The target is a lysozyme inhibitor LprI-like N-terminal domain-containing protein from Acidobacteriota.

Target sequence (residues unprefixed): MKRGLKPLALASELFVAFLLASIPARAQHMNEKDSPCGNVAVTVDLFNCLSKARDSSDAKLNSLYKTLRKRLDATDGERLTVAQRLWIQYRDANCSAERKLYEGGTASSAAYLACLEAMTRARTKELAVTYAVKLK

Starting antibody Fv (heavy chain H: and light chain L:, each numbered sequentially): VH: QVQLVQSGAEVKKPGSSVKVSCKASGGIFSDYAIGWVRQAPGQGLEWMGVIDTLIKITDYPQRFQGRVTITADESTATAYMELRSLRSDDTAVYYCARRPVLGLSPNYDDYWGQGTLVTVSS VL: DIQMTQSPSSLSASVGDRVTITCRASDMISSYLNWYQHKPGEAPKLLIYSASRLYTGVPSRFSGSGSGTDFTLTINNLQPEDFATYYCQQTFPSPRSFGGGTKVEIK

This is the structural model for those sequences.
């Protein structure tokens, strides 16, 4: 059989496209390894779990933010606040866009809550790295 | 003492514009978003939009997009709402309200202005 | 956009009564719902935020409950100062929207 680049290249392109098409968008925030609600199957229970997880992630980020504002001088504190205000806008827009993929209902709301939780948890980690010298 | 003081009542003709001011005192102005809400006679409350006073990002409902402009001036601690191309059904009391912006805190308006009556009549 | 359906549009009650006001969202809004009290000639006042959290200084006779699409404001032991119009407001997604209001009148 000829090791022709055309047949192999065509098969590779179709195989790659088929694999990408057959992998559903399951890499959404609800399916992330670190998601606190990853194994909750019933949508009402998932909604309640995600609401609590979002509230917990929000509280942790706000606590870190307040600690940093106390330790930073005025100039660095203002830089943090501007970055945080812009990040809130970005997070809300990003999670709203994800929500729109599900056309409403409990799946749409679960996608939104999971997105908020995951982005907020990631932002807390990011701030801890950026300001490590102020946190010891 | 937190206080939001709005500009006085206005009478306008259809097709004109109105610009209502909202001066905040107490607290740090840039810690808050300023939202605008109106109530037409005999009607309920209607949300018109909001501005983050620090980063100056605005958000408007689509029905007001292109007609409303919300601005903020940190140096005077004053927000403004301009509504253009006025119609008779824009006759309403217009309120400003502030919302704390602290991380992901719930979105609520804790203090409101006294309201500004705008009457649109020919 | 989210539509908020508030009921009843009005009710009559006596001092001391327990009144219940409901709001229904056209789609799931988690707990992104506030309750406001509005009296003629005054600015609206925040009563309840995040569906069930009592705002500072609001009397404990006010309570909120619900999540998702169905929400309730309850006023226990109705007082003379409680005769007003009450509004729910969803606060996410944008744009924010209010319910149509519930006028609580003295019987």
């Amino acid at each position: 059989m000829k090791r022709g680049l055309k047949p192999l290249a065509l098969a590779s392109e179709l195989f790659v496209a088929f694999l990408l098409a057959s992998i559903p968008a399951r890499a959404q925030h609800m399916n992330e390894k670190d998601s606190p609600c990853g194994n909750v199957a019933v949508t009402v229970d998932l909604f309640n779990c995600l609401s609590k997880a979002r509230d917990s992630s929000d509280a942790k980020l706000n606590s870190l933010y307040k600690t940093l504002r106390k330790r930073l001088d005025a100039t660095d504190g203002e830089r943090l606040t501007v970055a945080q205000r812009l990040w809130i806008q970005y997070r809300d827009a990003n999670c709203s866009a994800e929500r729109k993929l599900y056309e409403g209902g409990t799946a749409s709301s679960a996608a939104y809550l999971a997105c908020l939780e995951a982005m907020t948890r990631a932002r807390t980690k990011e701030l801890a790295v950026t300001y490590a010298v102020k946190l010891k | 003492q937190v206080q939001l003081v709005q500009s006085g009542a206005e009478v306008k003709k259809p097709g004109s514009s109105v610009k209502v001011s909202c001066k905040a005192s107490g607290g740090i102005f840039s810690d808050y978003a300023i939202g605008w809400v109106r109530q037409a006679p005999g009607q309920g409350l209607e949300w018109m939009g909001v501005i983050d006073t620090l980063i100056k990002i605005t958000d408007y409902p689509q029905r007001f997009q292109g007609r409303v402009t919300i601005t903020a001036d940190e140096s005077t601690a004053t927000a403004y709402m301009e509504l253009r191309s006025l119609r008779s059904d824009d006759t309403a009391v217009y309120y400003c309200a502030r919302r704390p912006v602290l991380g992901l805190s719930p979105n609520y308006d804790d203090y409101w202005g006294q309201g500004t009556l705008v009457t649109v009549s020919s | 956009d989210i539509q908020m359906t508030q009921s009843p549009s009005s009710l009559s009650a006596s001092v001391g009564d327990r009144v219940t006001i409901t709001c229904r969202a056209s789609d799931m809004i988690s707990s992104y719902l506030n309750w406001y009290q509005h009296k003629p000639g005054e600015a609206p006042k925040l009563l309840i935020y995040s569906a069930s959290r009592l705002y500072t200084g609001v009397p404990s006779r006010f309570s909120g409950s619900g999540s998702g699409t169905d929400f309730t404001l309850t006023i226990n032991n109705l007082q003379p100062e409680d005769f007003a119009t009450y509004y729910c407001q969803q606060t996410f997604p944008s744009p924010r929207s209010f319910g149509g209001g519930t006028k609580v009148e003295i019987k």

Every structure and binding outcome here is predicted by computation, not measured.

The first mutant modifies the binder through H:Ile57Trp, and its predicted affinity holds steady. Tryptophan rests against target Gln89 just as isoleucine does, so the larger side chain seems to add little. The starting design remains the reference, the best design so far, on which each mutant is built.

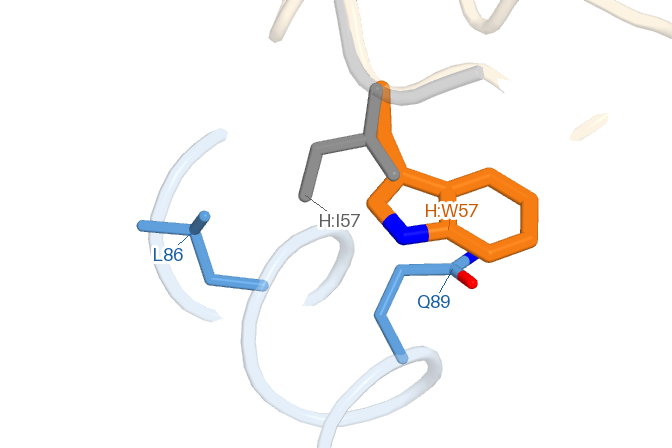
H:Ile57Trp beside target Leu86 and Gln89, with the old side chain gray, the new one orange and target residues blue. Only one of the repeated predictions is pictured each time, with dashes for its possible hydrogen bonds; only those that persist from model to model count as bonds in the text.

Together, H:Tyr32Asn, H:Asp52Ser, H:Leu102Ile and L:Ser31Asp are predicted to destabilize the complex severely. In the reference, H:Asp52 forms a salt bridge with target Arg85 and H:Leu102 leans on Tyr65. The mutant cannot be placed reliably, so its contacts are unknown. Losing the negative charge opposite Arg85 is a plausible cause, though untested alone.

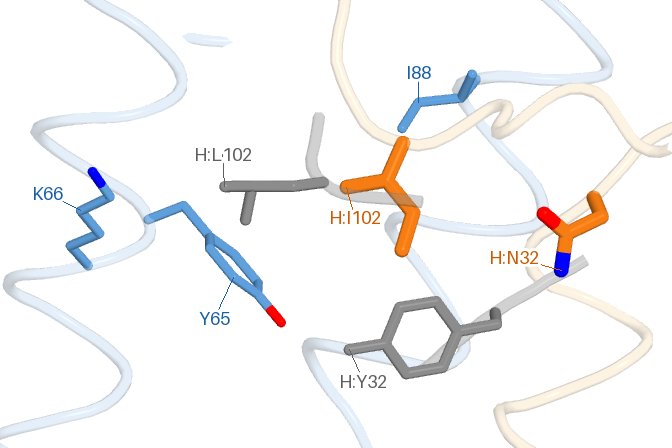
H:Leu102Ile and H:Tyr32Asn, with target Tyr65, Lys66 and Ile88.

The mutant with H:Ser30Asp, H:Leu54Pro, H:Leu102Thr and H:Leu104His is predicted to bind less tightly than the reference. H:Asp30 brings a negative charge near target Glu78, H:Pro54 loses Val82, and H:His104 gives up both the backbone hydrogen bond to Asp58 and the packing against Arg91. H:Thr102 still meets Tyr65. Repulsion and thinner packing could both contribute.

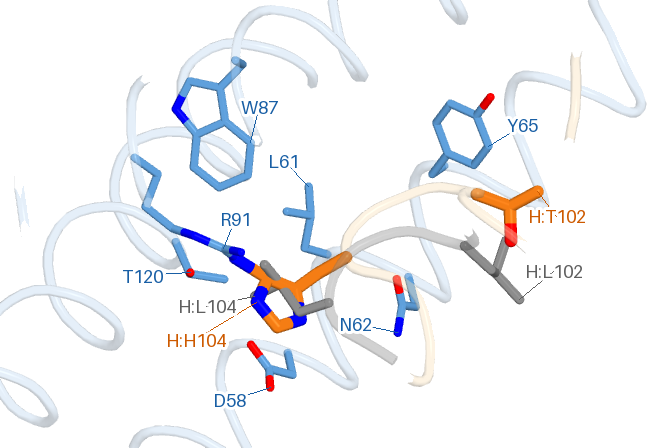
H:Leu104His and H:Leu102Thr, with target Asp58, Tyr65 and Arg91.

Given H:Leu104Lys, the binder is expected to bind no differently. Lysine leaves leucine's place against target Asp58 and Arg91 and only grazes Asn62. Meanwhile H:Leu102 gains packing against Gln84, Arg85 and Ile88, which may offset the loss. The edit is not kept.

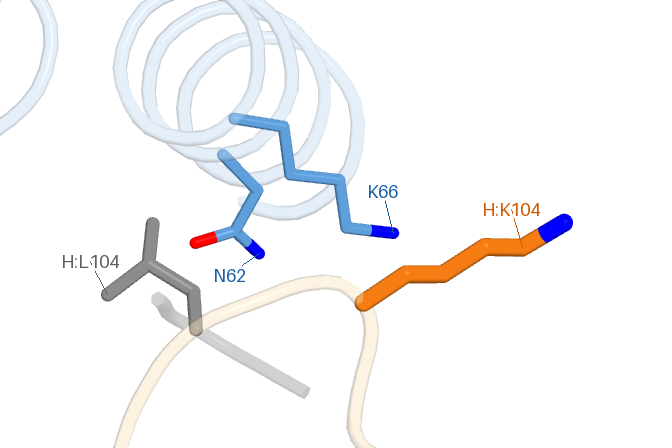
H:Leu104Lys near target Asn62 and Lys66, with the old binder overlaid on the new pose.

Carrying H:Leu54Met, H:Leu102Tyr, H:Leu104Arg and L:Ser30Glu, the binder is impaired in predicted binding. H:Arg104 gains salt bridges to target Asp55 and Asp58 but sits near the positive Arg54. H:Tyr102 loosens the contact with Tyr65, H:Met54 trades Arg85 for Thr81, and L:Glu30 leaves Phe47 for Ser109 and Leu113. The new attractions apparently fail to repay what is disturbed.

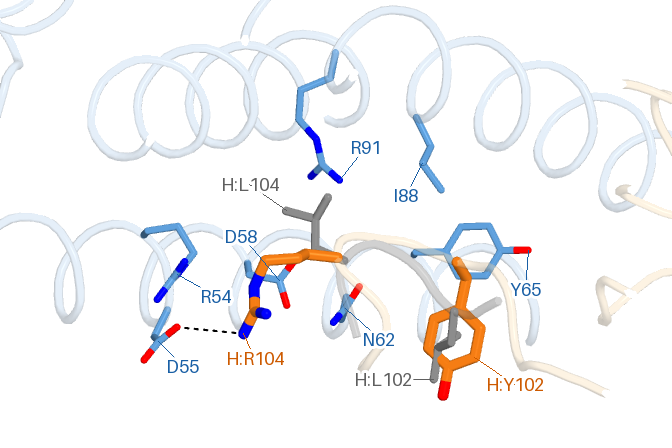
H:Leu104Arg and H:Leu102Tyr, with target Arg54, Asp55, Asp58 and Tyr65.

The next mutant introduces L:Pro93Val, and its predicted affinity rises. In the third light-chain binding loop, valine keeps proline's contact with target Arg99 and also reaches Tyr112, while neighboring L:Phe92 picks up Ser109. A branched hydrophobic side chain on a freer backbone may help the loop settle against the aromatic ring. This mutant becomes the reference.

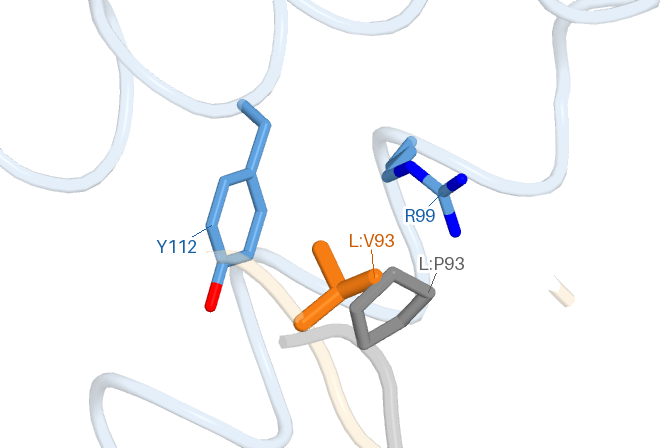
L:Pro93Val with target Arg99 and Tyr112.

Combining H:Ser30Asp, H:Leu54Phe, H:Val101Ala and H:Ser105Asp greatly destabilizes the modelled complex. H:Asp30 keeps the backbone hydrogen bond to target Arg85, H:Ala101 adds one, and H:Phe54 extends its packing to Glu78. H:Asp105 loses only faint contacts with Asp58 and Asn62. These contacts do not explain so large a drop.

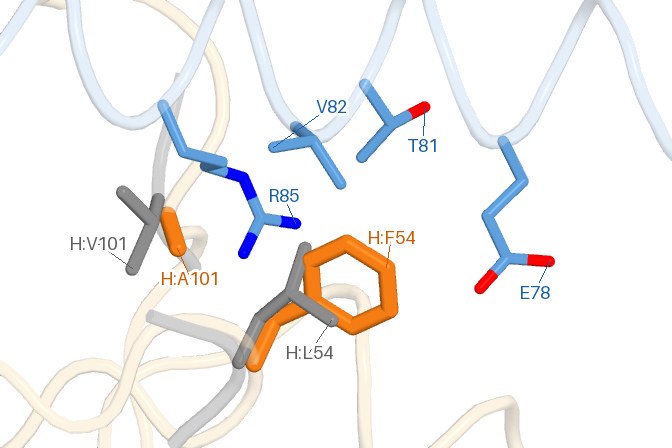
H:Leu54Phe and H:Val101Ala, with target Glu78, Thr81, Val82 and Arg85.

Taken alone, H:Leu104Ile leaves predicted binding about as tight as in the reference. Isoleucine stays against target Asp58, exchanges Arg54 for Leu61 and drops the backbone hydrogen bond to Asp58. That bond appears dispensable, and the reference keeps its leucine.

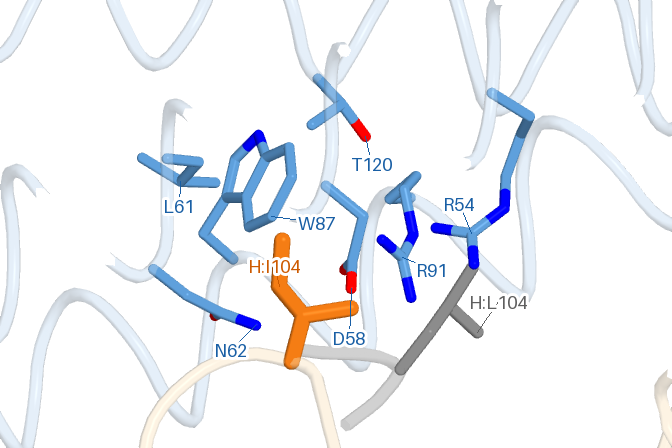
H:Leu104Ile near target Arg54, Asp58 and Leu61, with the old binder overlaid on the new pose.

If the binder is given L:Ser30Lys, it is expected to bind far worse. Serine lies against target Phe47 and hydrogen-bonds to Ser51. Lysine touches both and adds a salt bridge to Asp55, but loses the hydrogen bond. The site seems to value serine's short, polar fit above a charge pair made by a long, flexible side chain.

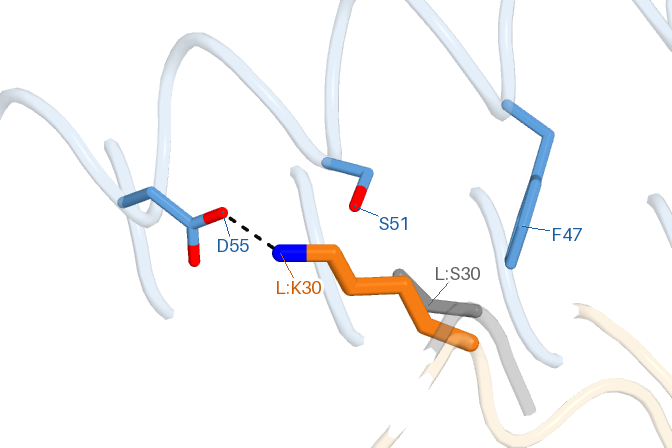
L:Ser30Lys with target Phe47, Ser51 and Asp55.

With H:Ile55Pro, the binder is heavily impaired in predicted binding. Isoleucine covers target Arg85 and Leu86, whereas proline retains only Leu86, and adjacent H:Leu54 loses Arg85 too. Proline's constrained backbone may reshape this second heavy-chain loop, stripping hydrophobic cover from the arginine.

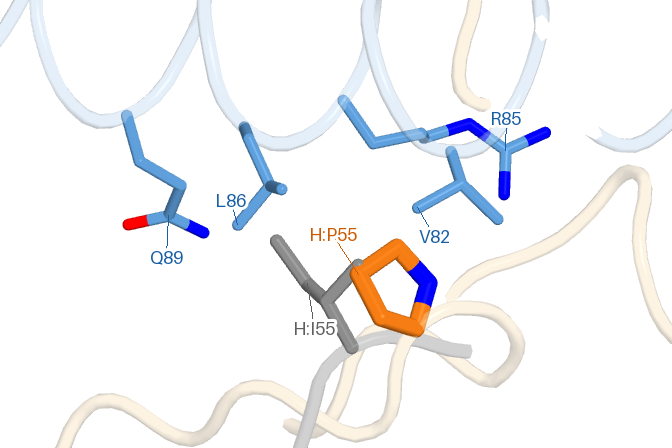
H:Ile55Pro with target Val82, Arg85, Leu86 and Gln89.

Another mutant brings in H:Ser30Tyr, H:Ile57Leu, H:Leu104Arg and L:Phe92Ile, and its computed affinity falls sharply. The first two edits preserve their contacts, but H:Arg104 moves from target Asp58 to Ile88 and the like-charged Arg91. L:Ile92 holds Tyr112 while losing Ser109 and Leu113, and L:Val93 slips off Tyr112. Either repulsion or eroded light-chain packing could be responsible.

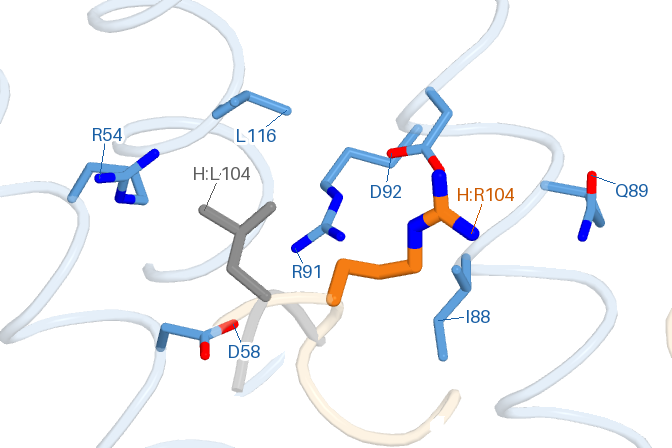
H:Leu104Arg with target Asp58, Ile88 and Arg91.

The predicted outcome of H:Asp31Leu, H:Ile57Met, L:Asp27Pro and L:Ser30Val is a less stable complex. The heavy-chain edits change little at the interface. L:Pro27, however, forfeits a salt bridge to target Arg99 and a hydrogen bond to the Gly105 backbone. L:Val30 leaves Phe47 and Ser51 for Leu113, and L:Met28 replaces its backbone hydrogen bond to Ser109 with packing. Lost polar anchoring is a likely cost.

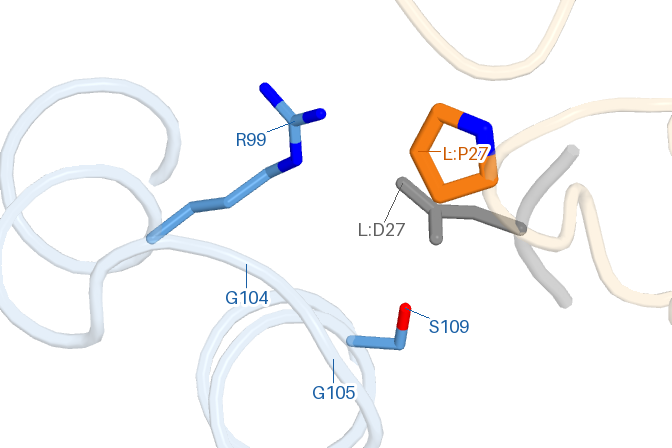
L:Asp27Pro with target Arg99, Gly105 and Ser109.

The mutant combining H:Leu54Tyr, H:Ile57Leu, L:Ile29Tyr and L:Ser30Thr is predicted to bind much less tightly than the reference. L:Tyr29 spreads over target Phe47, Gly105, Thr106 and Ser109, but L:Met28 loses Phe47 and its bond to Ser109, L:Thr30 loses Phe47 and Ser51, and L:Val93 loses Tyr112. H:Tyr54 also lets go of Arg85, while H:Leu57 stays on Gln89. The bulky light-chain tyrosine may gain contacts at its neighbors' expense.

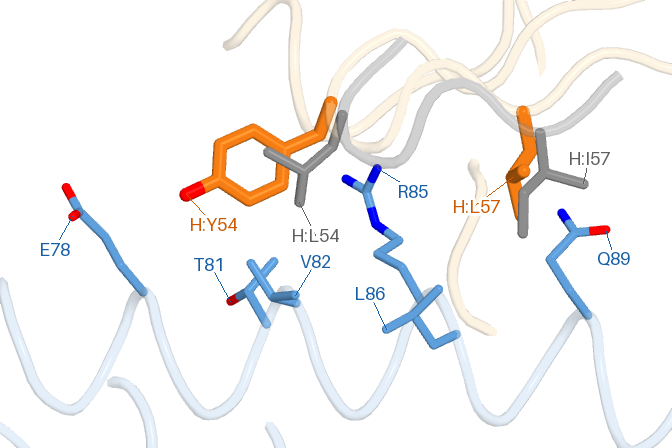
H:Leu54Tyr and H:Ile57Leu, with target Thr81, Val82, Arg85 and Gln89.

Given H:Leu54Val, H:Leu102Ile, H:Gly103Leu and H:Ser105Thr, the binder is expected to bind much as before. H:Leu103 adds packing against target Asn62 and Lys66, while H:Val54 and H:Ile102 now only brush the target and L:Asp27 loses its salt bridge. H:Thr105 remains peripheral. Gains and losses may cancel, and the reference stands.

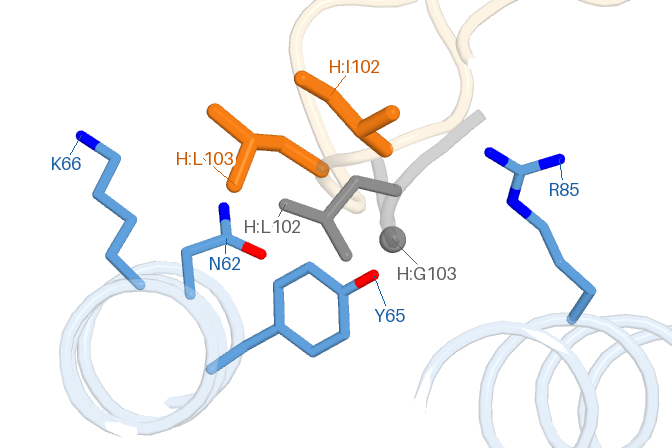
H:Gly103Leu and H:Leu102Ile near target Asn62, Tyr65 and Lys66, with the old binder overlaid on the new pose.

Carrying H:Ser30Thr, H:Gly103Asp, H:Pro106Leu and L:Tyr32Lys, the binder is improved in predicted binding. Where glycine only skims the surface, H:Asp103 hydrogen-bonds to target Asn62, and H:Leu102 gains Gln84 and Arg85. H:Thr30 keeps the backbone bond to Arg85, H:Leu106 makes no lasting contact, and L:Lys32 sits near the like-charged Arg54. A better-seated third heavy-chain loop could explain the gain, but no edit can be credited alone. All four pass into the new reference.

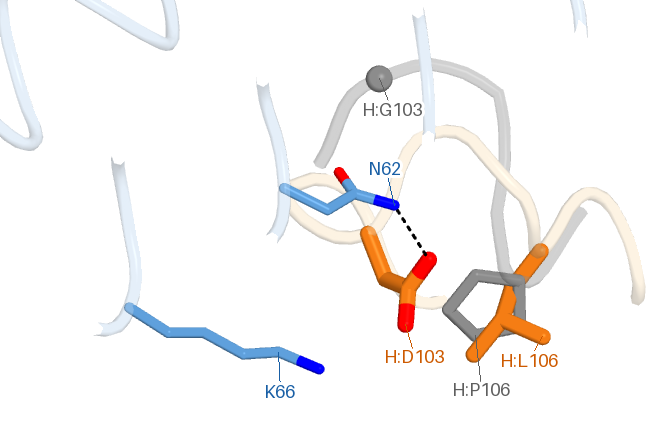
H:Gly103Asp and H:Pro106Leu with target Asn62 and Lys66, the old binder overlaid on the new pose.

With H:Thr53Val, H:Leu102Ile, L:Ile29Leu and L:Ser30Trp, predicted affinity falls. H:Ile102 retains leucine's partners, and H:Val53 and L:Leu29 replace residues that hardly reach the target. The clearest change is at L:Trp30, which swaps hydrogen bonds to target Ser51 and Arg54 for packing against Ser51 and Leu113, again suggesting that serine suits this spot.

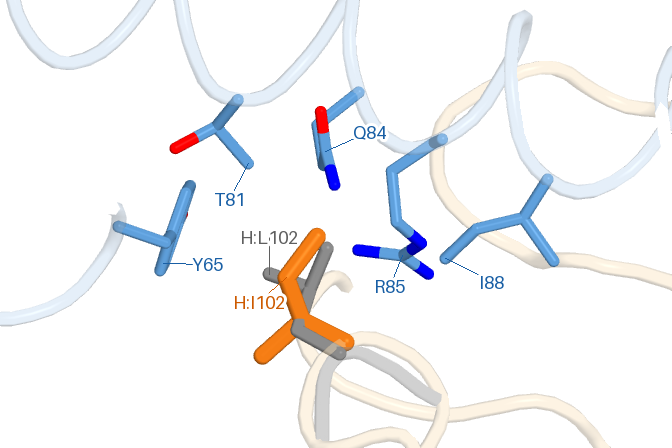
H:Leu102Ile with target Tyr65, Gln84 and Arg85.

The best design therefore carries L:Pro93Val, H:Ser30Thr, H:Gly103Asp, H:Pro106Leu and L:Tyr32Lys. It is predicted to bind far better than the starting antibody, with a confidently modelled interface.

Final sequence: VH: QVQLVQSGAEVKKPGSSVKVSCKASGGIFTDYAIGWVRQAPGQGLEWMGVIDTLIKITDYPQRFQGRVTITADESTATAYMELRSLRSDDTAVYYCARRPVLDLSLNYDDYWGQGTLVTVSS VL: DIQMTQSPSSLSASVGDRVTITCRASDMISSKLNWYQHKPGEAPKLLIYSASRLYTGVPSRFSGSGSGTDFTLTINNLQPEDFATYYCQQTFVSPRSFGGGTKVEIK

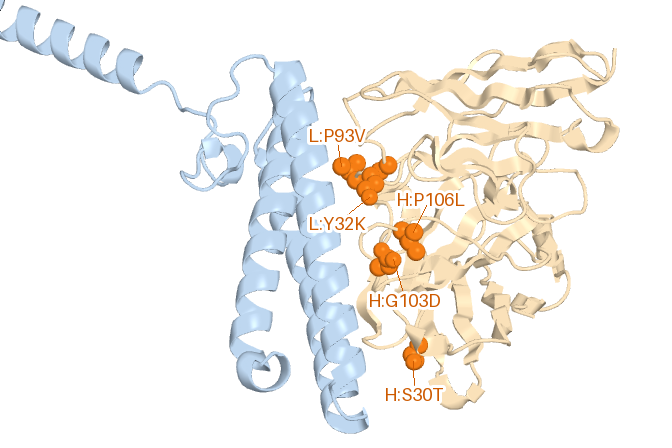
The whole final complex, with the target pale blue, the binder pale orange and side chains that differ from the start as orange spheres.

The predictions favor a heavy chain that surrounds target Arg85, with a negative charge at H:52, a backbone hydrogen bond from H:30, and aliphatic side chains at H:54, H:55, H:101 and H:102. Nearby, the best design uses leucine at H:102 to reach Tyr65 and aspartate at H:103 to bond with Asn62. H:57 and H:104 tolerate some substitution, without evident gain.

On the light chain, the predictions favor phenylalanine at L:92 and valine at L:93 against target Tyr112, methionine at L:28 on Phe47, aspartate at L:27 by Gly105, and a small, hydrogen-bonding serine at L:30. They argue against proline at H:55 and lysine at L:30 and, less certainly, against removing the charge at H:52 or adding bulk at L:29. A new salt bridge or a larger ring is no assurance of better predicted binding when it displaces contacts already in place.